Q: The target is a Rieske domain-containing protein from Reichenbachiella, and the binder is a nanobody.

Target sequence: MTKILLFDSKGKAEKIVGLHKIVKLQIDDVRFCLTRNGENYFAFEEKCPHMSEDLSKGRINPYGEVVCPWHDYRFSLATGEETKNRCVDLKRYAVFWEEGGLYVEI

Starting nanobody: EVQLVESGGGLVQPGRSLTLSCAASGFTFSDFGMGWYRQAPGKQRELVAAITNDIAYYADSVKGRFTISRDNAKNSIYLQMNSLRPEDTALYYCAIVPMYGSRIREFINDDYWGQGTQVTVSS

Where do they meet?

A: The binder's CDR3 lies along the target strand carrying K24 to Q26, while CDR1 meets helical target residues K12, K15 and I16. Numbering is sequential along each chain, not an antibody scheme. All structures and effects on binding here are computed, not measured.

Q: The first trial pairs R103H with F107D. Binder R103 touches target I4 and forms a salt bridge with D28; binder F107 rests on target I16, V23 and L25. Would this variant improve on the start?

A: No, a setback is predicted, with no reliable pose. Placing a charge against nonpolar side chains may hurt, as may losing the salt bridge, but the edits cannot be separated.

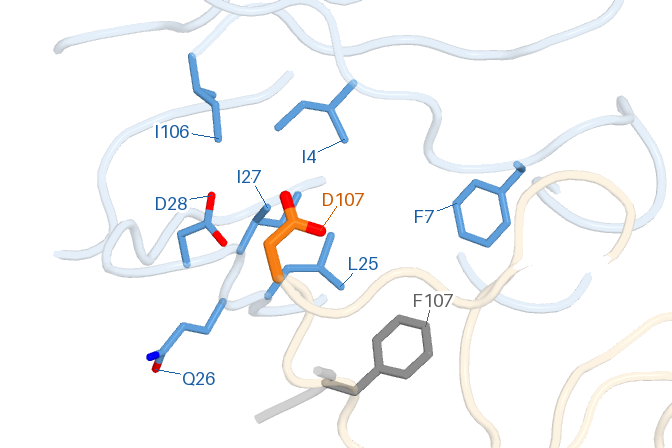
F107D, overlaid on the earlier pose, with the old side chain gray, the new one orange and target residues including F7, L25 and I27 blue. Dashes in these pictures mark polar contacts in a single prediction; a bond that most other predictions lack is treated as absent in the text.

Q: Binder Y100 lies against target L5, L6, F7 and D8. Is binding lost with Y100Q?

A: Yes, predicted binding declines. The pose is uncertain, but glutamine plausibly cannot replace the ring's broad packing surface.

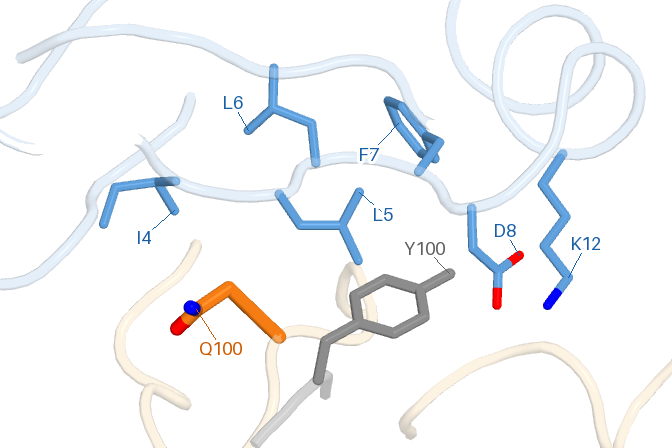
Y100Q beside target L5, L6, F7 and D8.

Q: Binder I108 shares a backbone hydrogen bond with target K24 and touches K24, L25 and Q26. What is the verdict on I108L?

A: Favourable; computed binding goes up, and the edit is kept. Leucine retains those contacts and adds target R31, perhaps because it branches farther from the backbone.

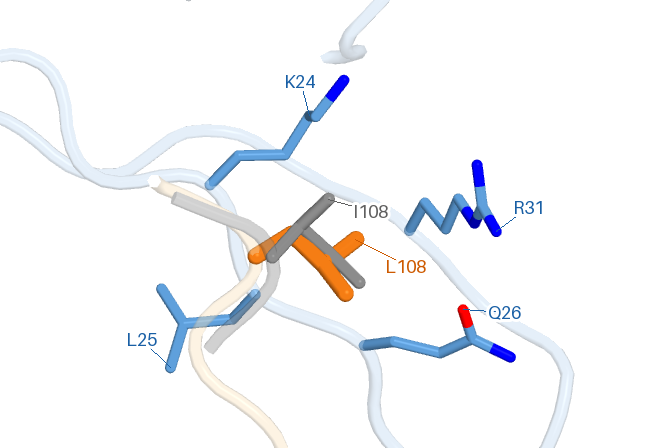
I108L with target K24, L25, Q26 and R31.

Q: Binder N109 hydrogen-bonds to the backbone of target I22 and K24 and touches V23. Does binding survive N109D intact?

A: No, it is predicted to weaken, and no dependable pose emerges. Aspartate lacks the amide's hydrogen-bond donor, which the target backbone probably needs.

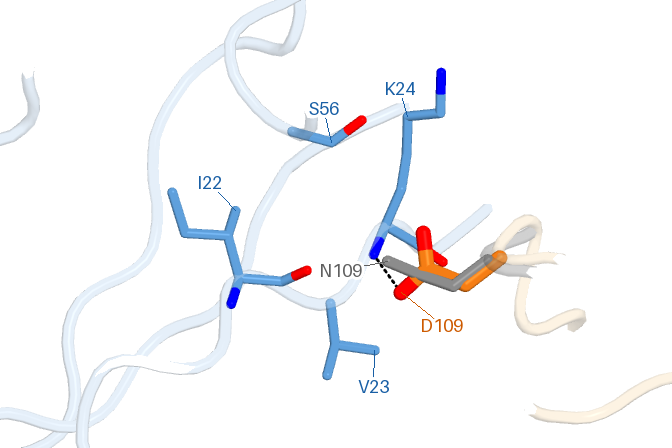
N109D near target I22, V23 and K24.

Q: Binder R105 hydrogen-bonds to target L5's backbone and touches I27. Would R105T improve the best design so far?

A: Yes, a large predicted improvement, and it carries forward. Threonine sits against target L25 and I27. Binder R103 also gains target I27, while binder F32 and Y100 lose target K15 and L6, respectively. This nonpolar patch likely prefers an uncharged neighbour.

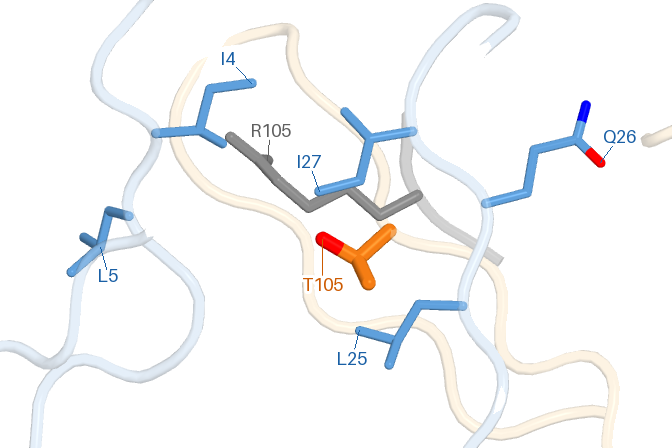
R105T among target L5, L25 and I27.

Q: Starting from that threonine against target L25 and I27, is binding lost with T105M?

A: No, modelled binding is about the same, so threonine stays. Methionine adds target L6, while binder F107 loses target F7. Since a longer side chain is tolerated, arginine's drawback may have been charge more than size.

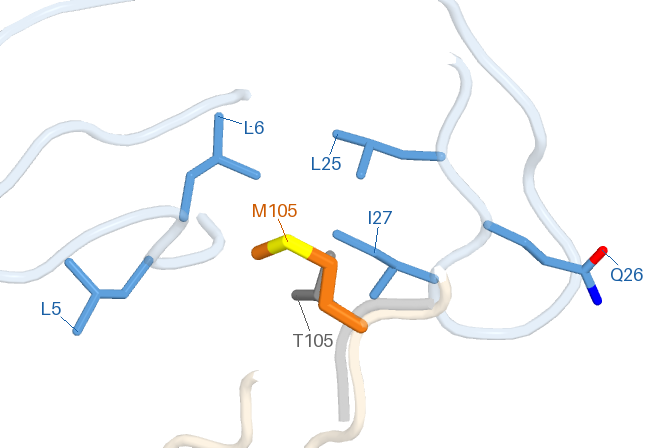
T105M with target L6, L25 and I27.

Q: Binder I104 only grazes target Q26 and I27. How would you judge I104N?

A: Unfavourable; predicted binding goes down. Asparagine gains a backbone hydrogen bond with target D28, and binder F32 regains target K15. However, binder Y100 loses target F7 and a hydrogen bond to D8, and binder T105 loses target L25. The loop may shift at its neighbours' expense.

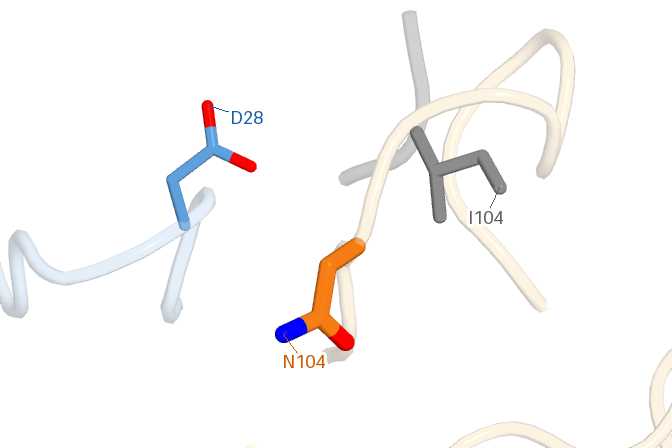
I104N near target D28, with the old binder overlaid on the new pose.

Q: Binder L108 touches target K24, L25, Q26 and R31. Does binding come through L108Y intact?

A: No, it weakens sharply in the prediction. Tyrosine keeps the backbone bond to target K24 and hydrogen-bonds to R31, but gives up L25 and Q26; binder R103 loses target I27. The ring seems to fit this strand poorly.

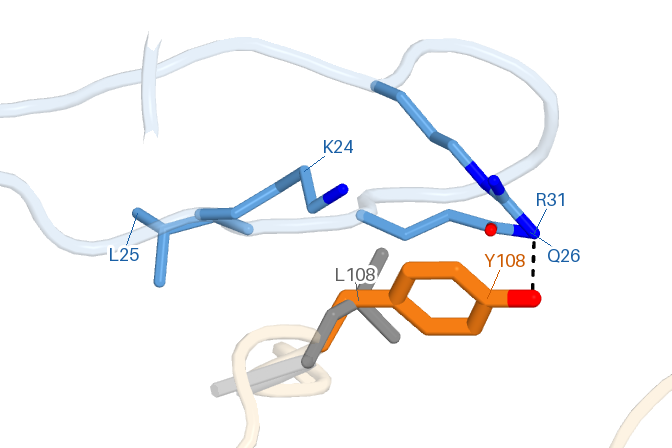
L108Y beside target K24, L25, Q26 and R31.

Q: Binder I96 brushes target I16, and binder N109 bonds to the backbone of target I22 and K24. Would I96L with N109Y be an improvement?

A: No, a large computed setback. Leucine still only brushes target I16, while tyrosine loses both hydrogen bonds. Binder F27 and R103 lose target K15 and I27, respectively. The missing bonds are the likelier cause, though neither edit is isolated.

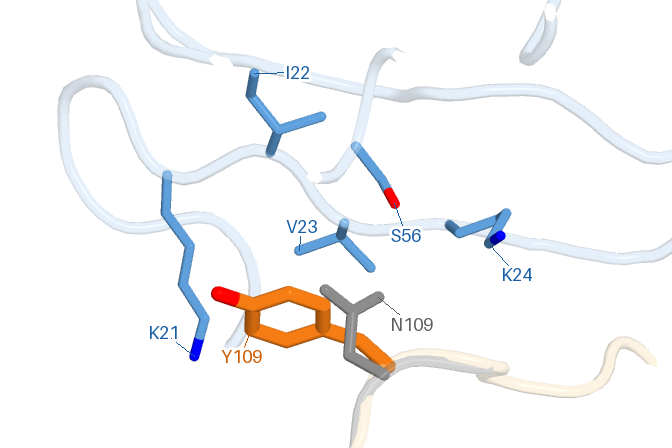
N109Y near target I22, V23 and K24.

Q: Binder D31 touches target K12 and makes a backbone hydrogen bond to it. Binder Y100 now touches target L5, F7 and D8, bonding to D8's backbone. Is binding lost with D31N plus Y100G?

A: Yes, predicted binding falls steeply. Asparagine preserves the target K12 contacts, but glycine scarcely reaches target L5. That suggests the missing ring matters, without clearing D31N.

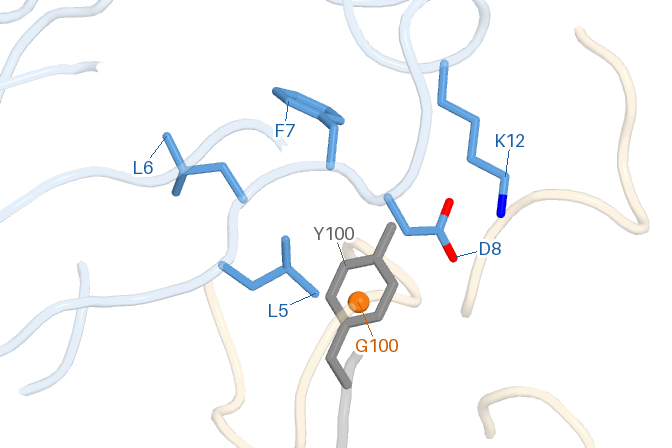
Y100G with target L5, F7 and D8.

Q: What is the verdict on Y100I, replacing the same tyrosine against target L5, F7 and D8?

A: Strongly unfavourable; modelled binding drops far. Isoleucine just skims target L5, while binder T105 and Y112 lose target L25 and V23, respectively. Being nonpolar is apparently not enough here.

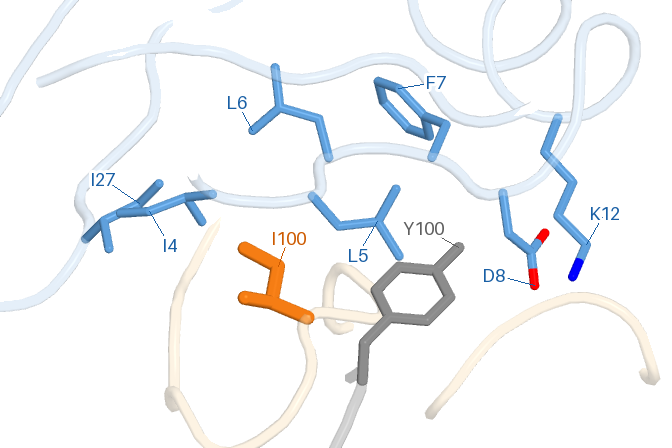
Y100I among target L5, L6, F7 and D8.

Q: Does binding survive intact when Y100R puts arginine by those same target residues?

A: No, it is expected to weaken greatly. The tyrosine's contacts vanish, and binder F27 loses target K15. Arginine lands near target K12, where the positive charges probably repel.

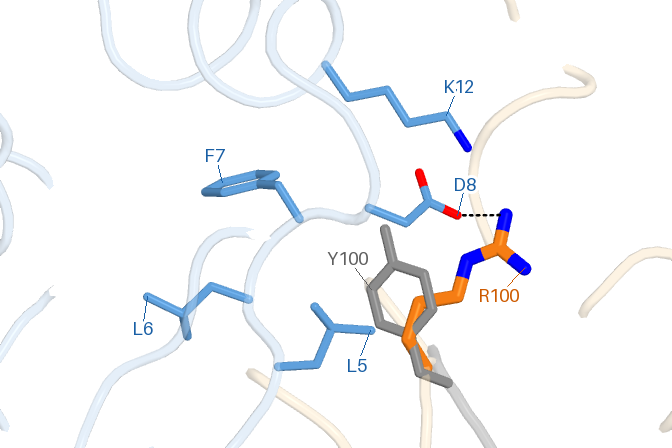
Y100R near target F7, D8 and K12.

Q: Would Y100F, at that same contact with target L5, F7 and D8, improve the best design so far?

A: No, a predicted setback, so tyrosine stays. Phenylalanine covers target L5, L6 and F7 but lacks the bond to D8. The loss is smaller than with isoleucine or arginine, suggesting that both ring and hydroxyl contribute.

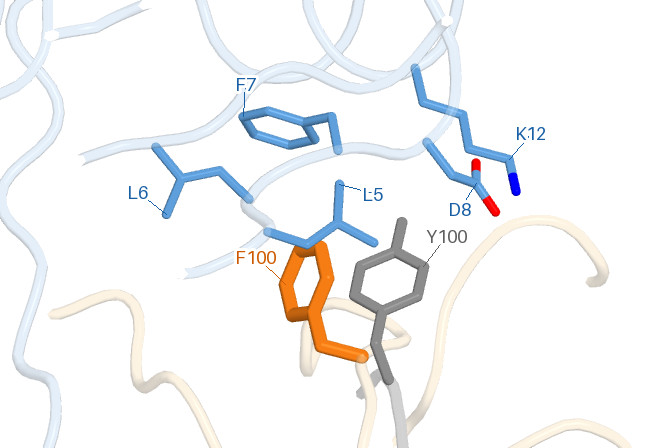
Y100F beside target L5, L6, F7 and D8.

Q: Binder F107 contacts target F7, I16, V23 and L25. Is binding lost with F107I?

A: No, the prediction is a gain, and the edit is kept. Isoleucine touches only target I16 and L25. Binder F32 regains target K15, while binder L108 and Y112 lose target L25 and V23, respectively. A smaller side chain may settle more easily, but the contacts do not explain the gain.

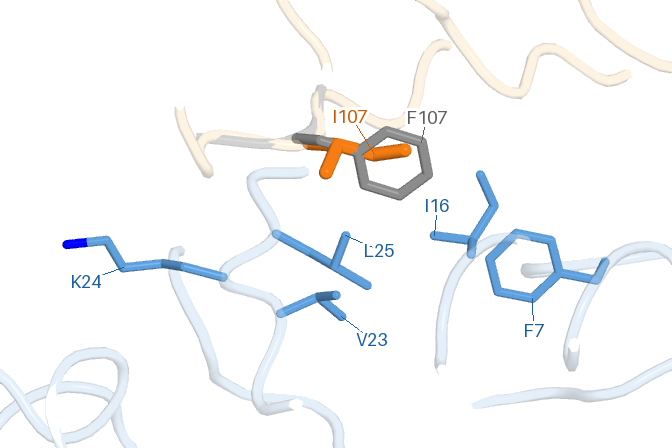
F107I with target F7, I16, V23 and L25.

Q: Binder L108 now touches target K24, Q26 and R31, and binder N109 still bonds to target I22 and K24. How would you judge L108V with N109A?

A: Very unfavourable; computed binding goes far down. Valine keeps leucine's contacts and adds target L25, whereas alanine hardly reaches target K24. Losing the amide's hydrogen bonds is the likely cause, though valine may contribute.

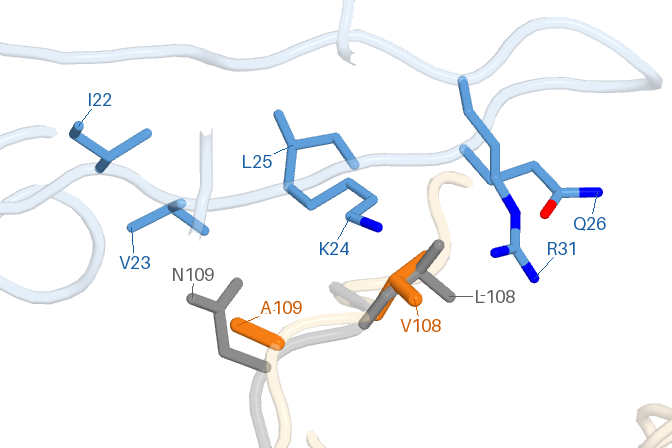
L108V and N109A along target I22 to Q26, with R31.

Q: Binder T52, in CDR2, has no stable target contact, and binder P98 lightly brushes target L6 and F7. Does binding survive T52N with P98L intact?

A: Yes, and it is predicted to improve, so both are kept. Leucine rests on target F7, while asparagine makes no lasting contact. Binder Y100 and T105 gain target L6; binder F27 and R103 lose target K15 and I27, respectively. Better nonpolar packing is plausible, but neither edit can be credited alone.

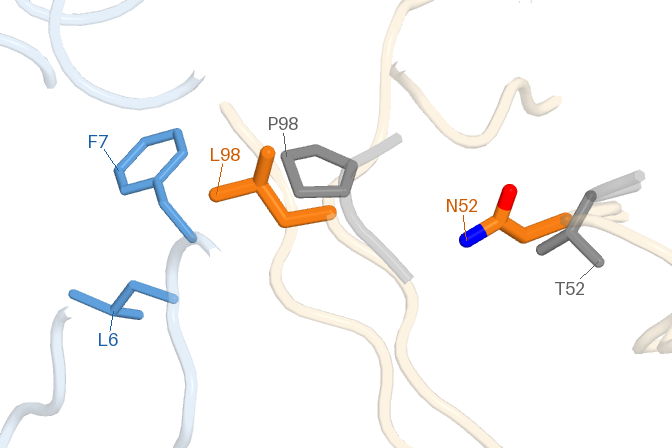
The P98L and T52N variant, with target L6 and F7.

Q: Which design comes out best overall?

A: The one carrying T52N, P98L, R105T, F107I and I108L. It is predicted to bind far better than the start, with a confidently modelled interface.

Final sequence: EVQLVESGGGLVQPGRSLTLSCAASGFTFSDFGMGWYRQAPGKQRELVAAINNDIAYYADSVKGRFTISRDNAKNSIYLQMNSLRPEDTALYYCAIVLMYGSRITEILNDDYWGQGTQVTVSS

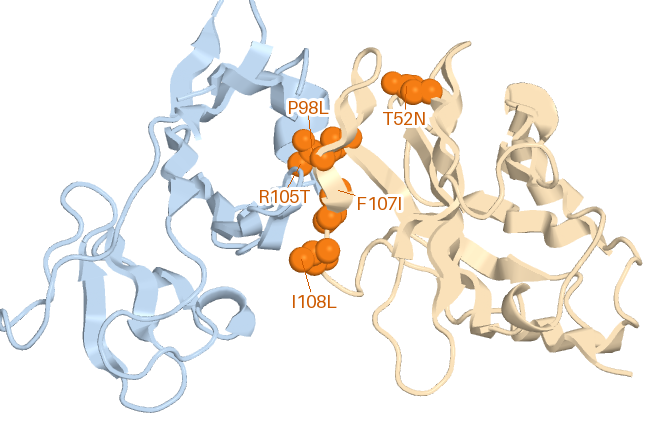
The final complex, with the target pale blue, the binder pale orange and side chains that differ from the start as orange spheres.

Q: What does this target want from a binder?

A: The predictions favour a CDR3 that pairs with the target strand, through the backbones of binder E106 and L108 and the amide of N109. They favour tyrosine at binder position 100, uncharged threonine or methionine at 105, isoleucine over phenylalanine at 107, and leucine at 108. Leucine at 98 may help, though it appears only alongside T52N. Around this core, binder F32 and Y112 cover target I16, and binder D111 forms a salt bridge with target K21; no trial tests those positions.

The predictions argue against replacing binder Y100 or N109, and against arginine at 105, tyrosine at 108 or asparagine at 104. In those last three cases, a hydrogen bond appears to be a poor trade for well-fitted packing.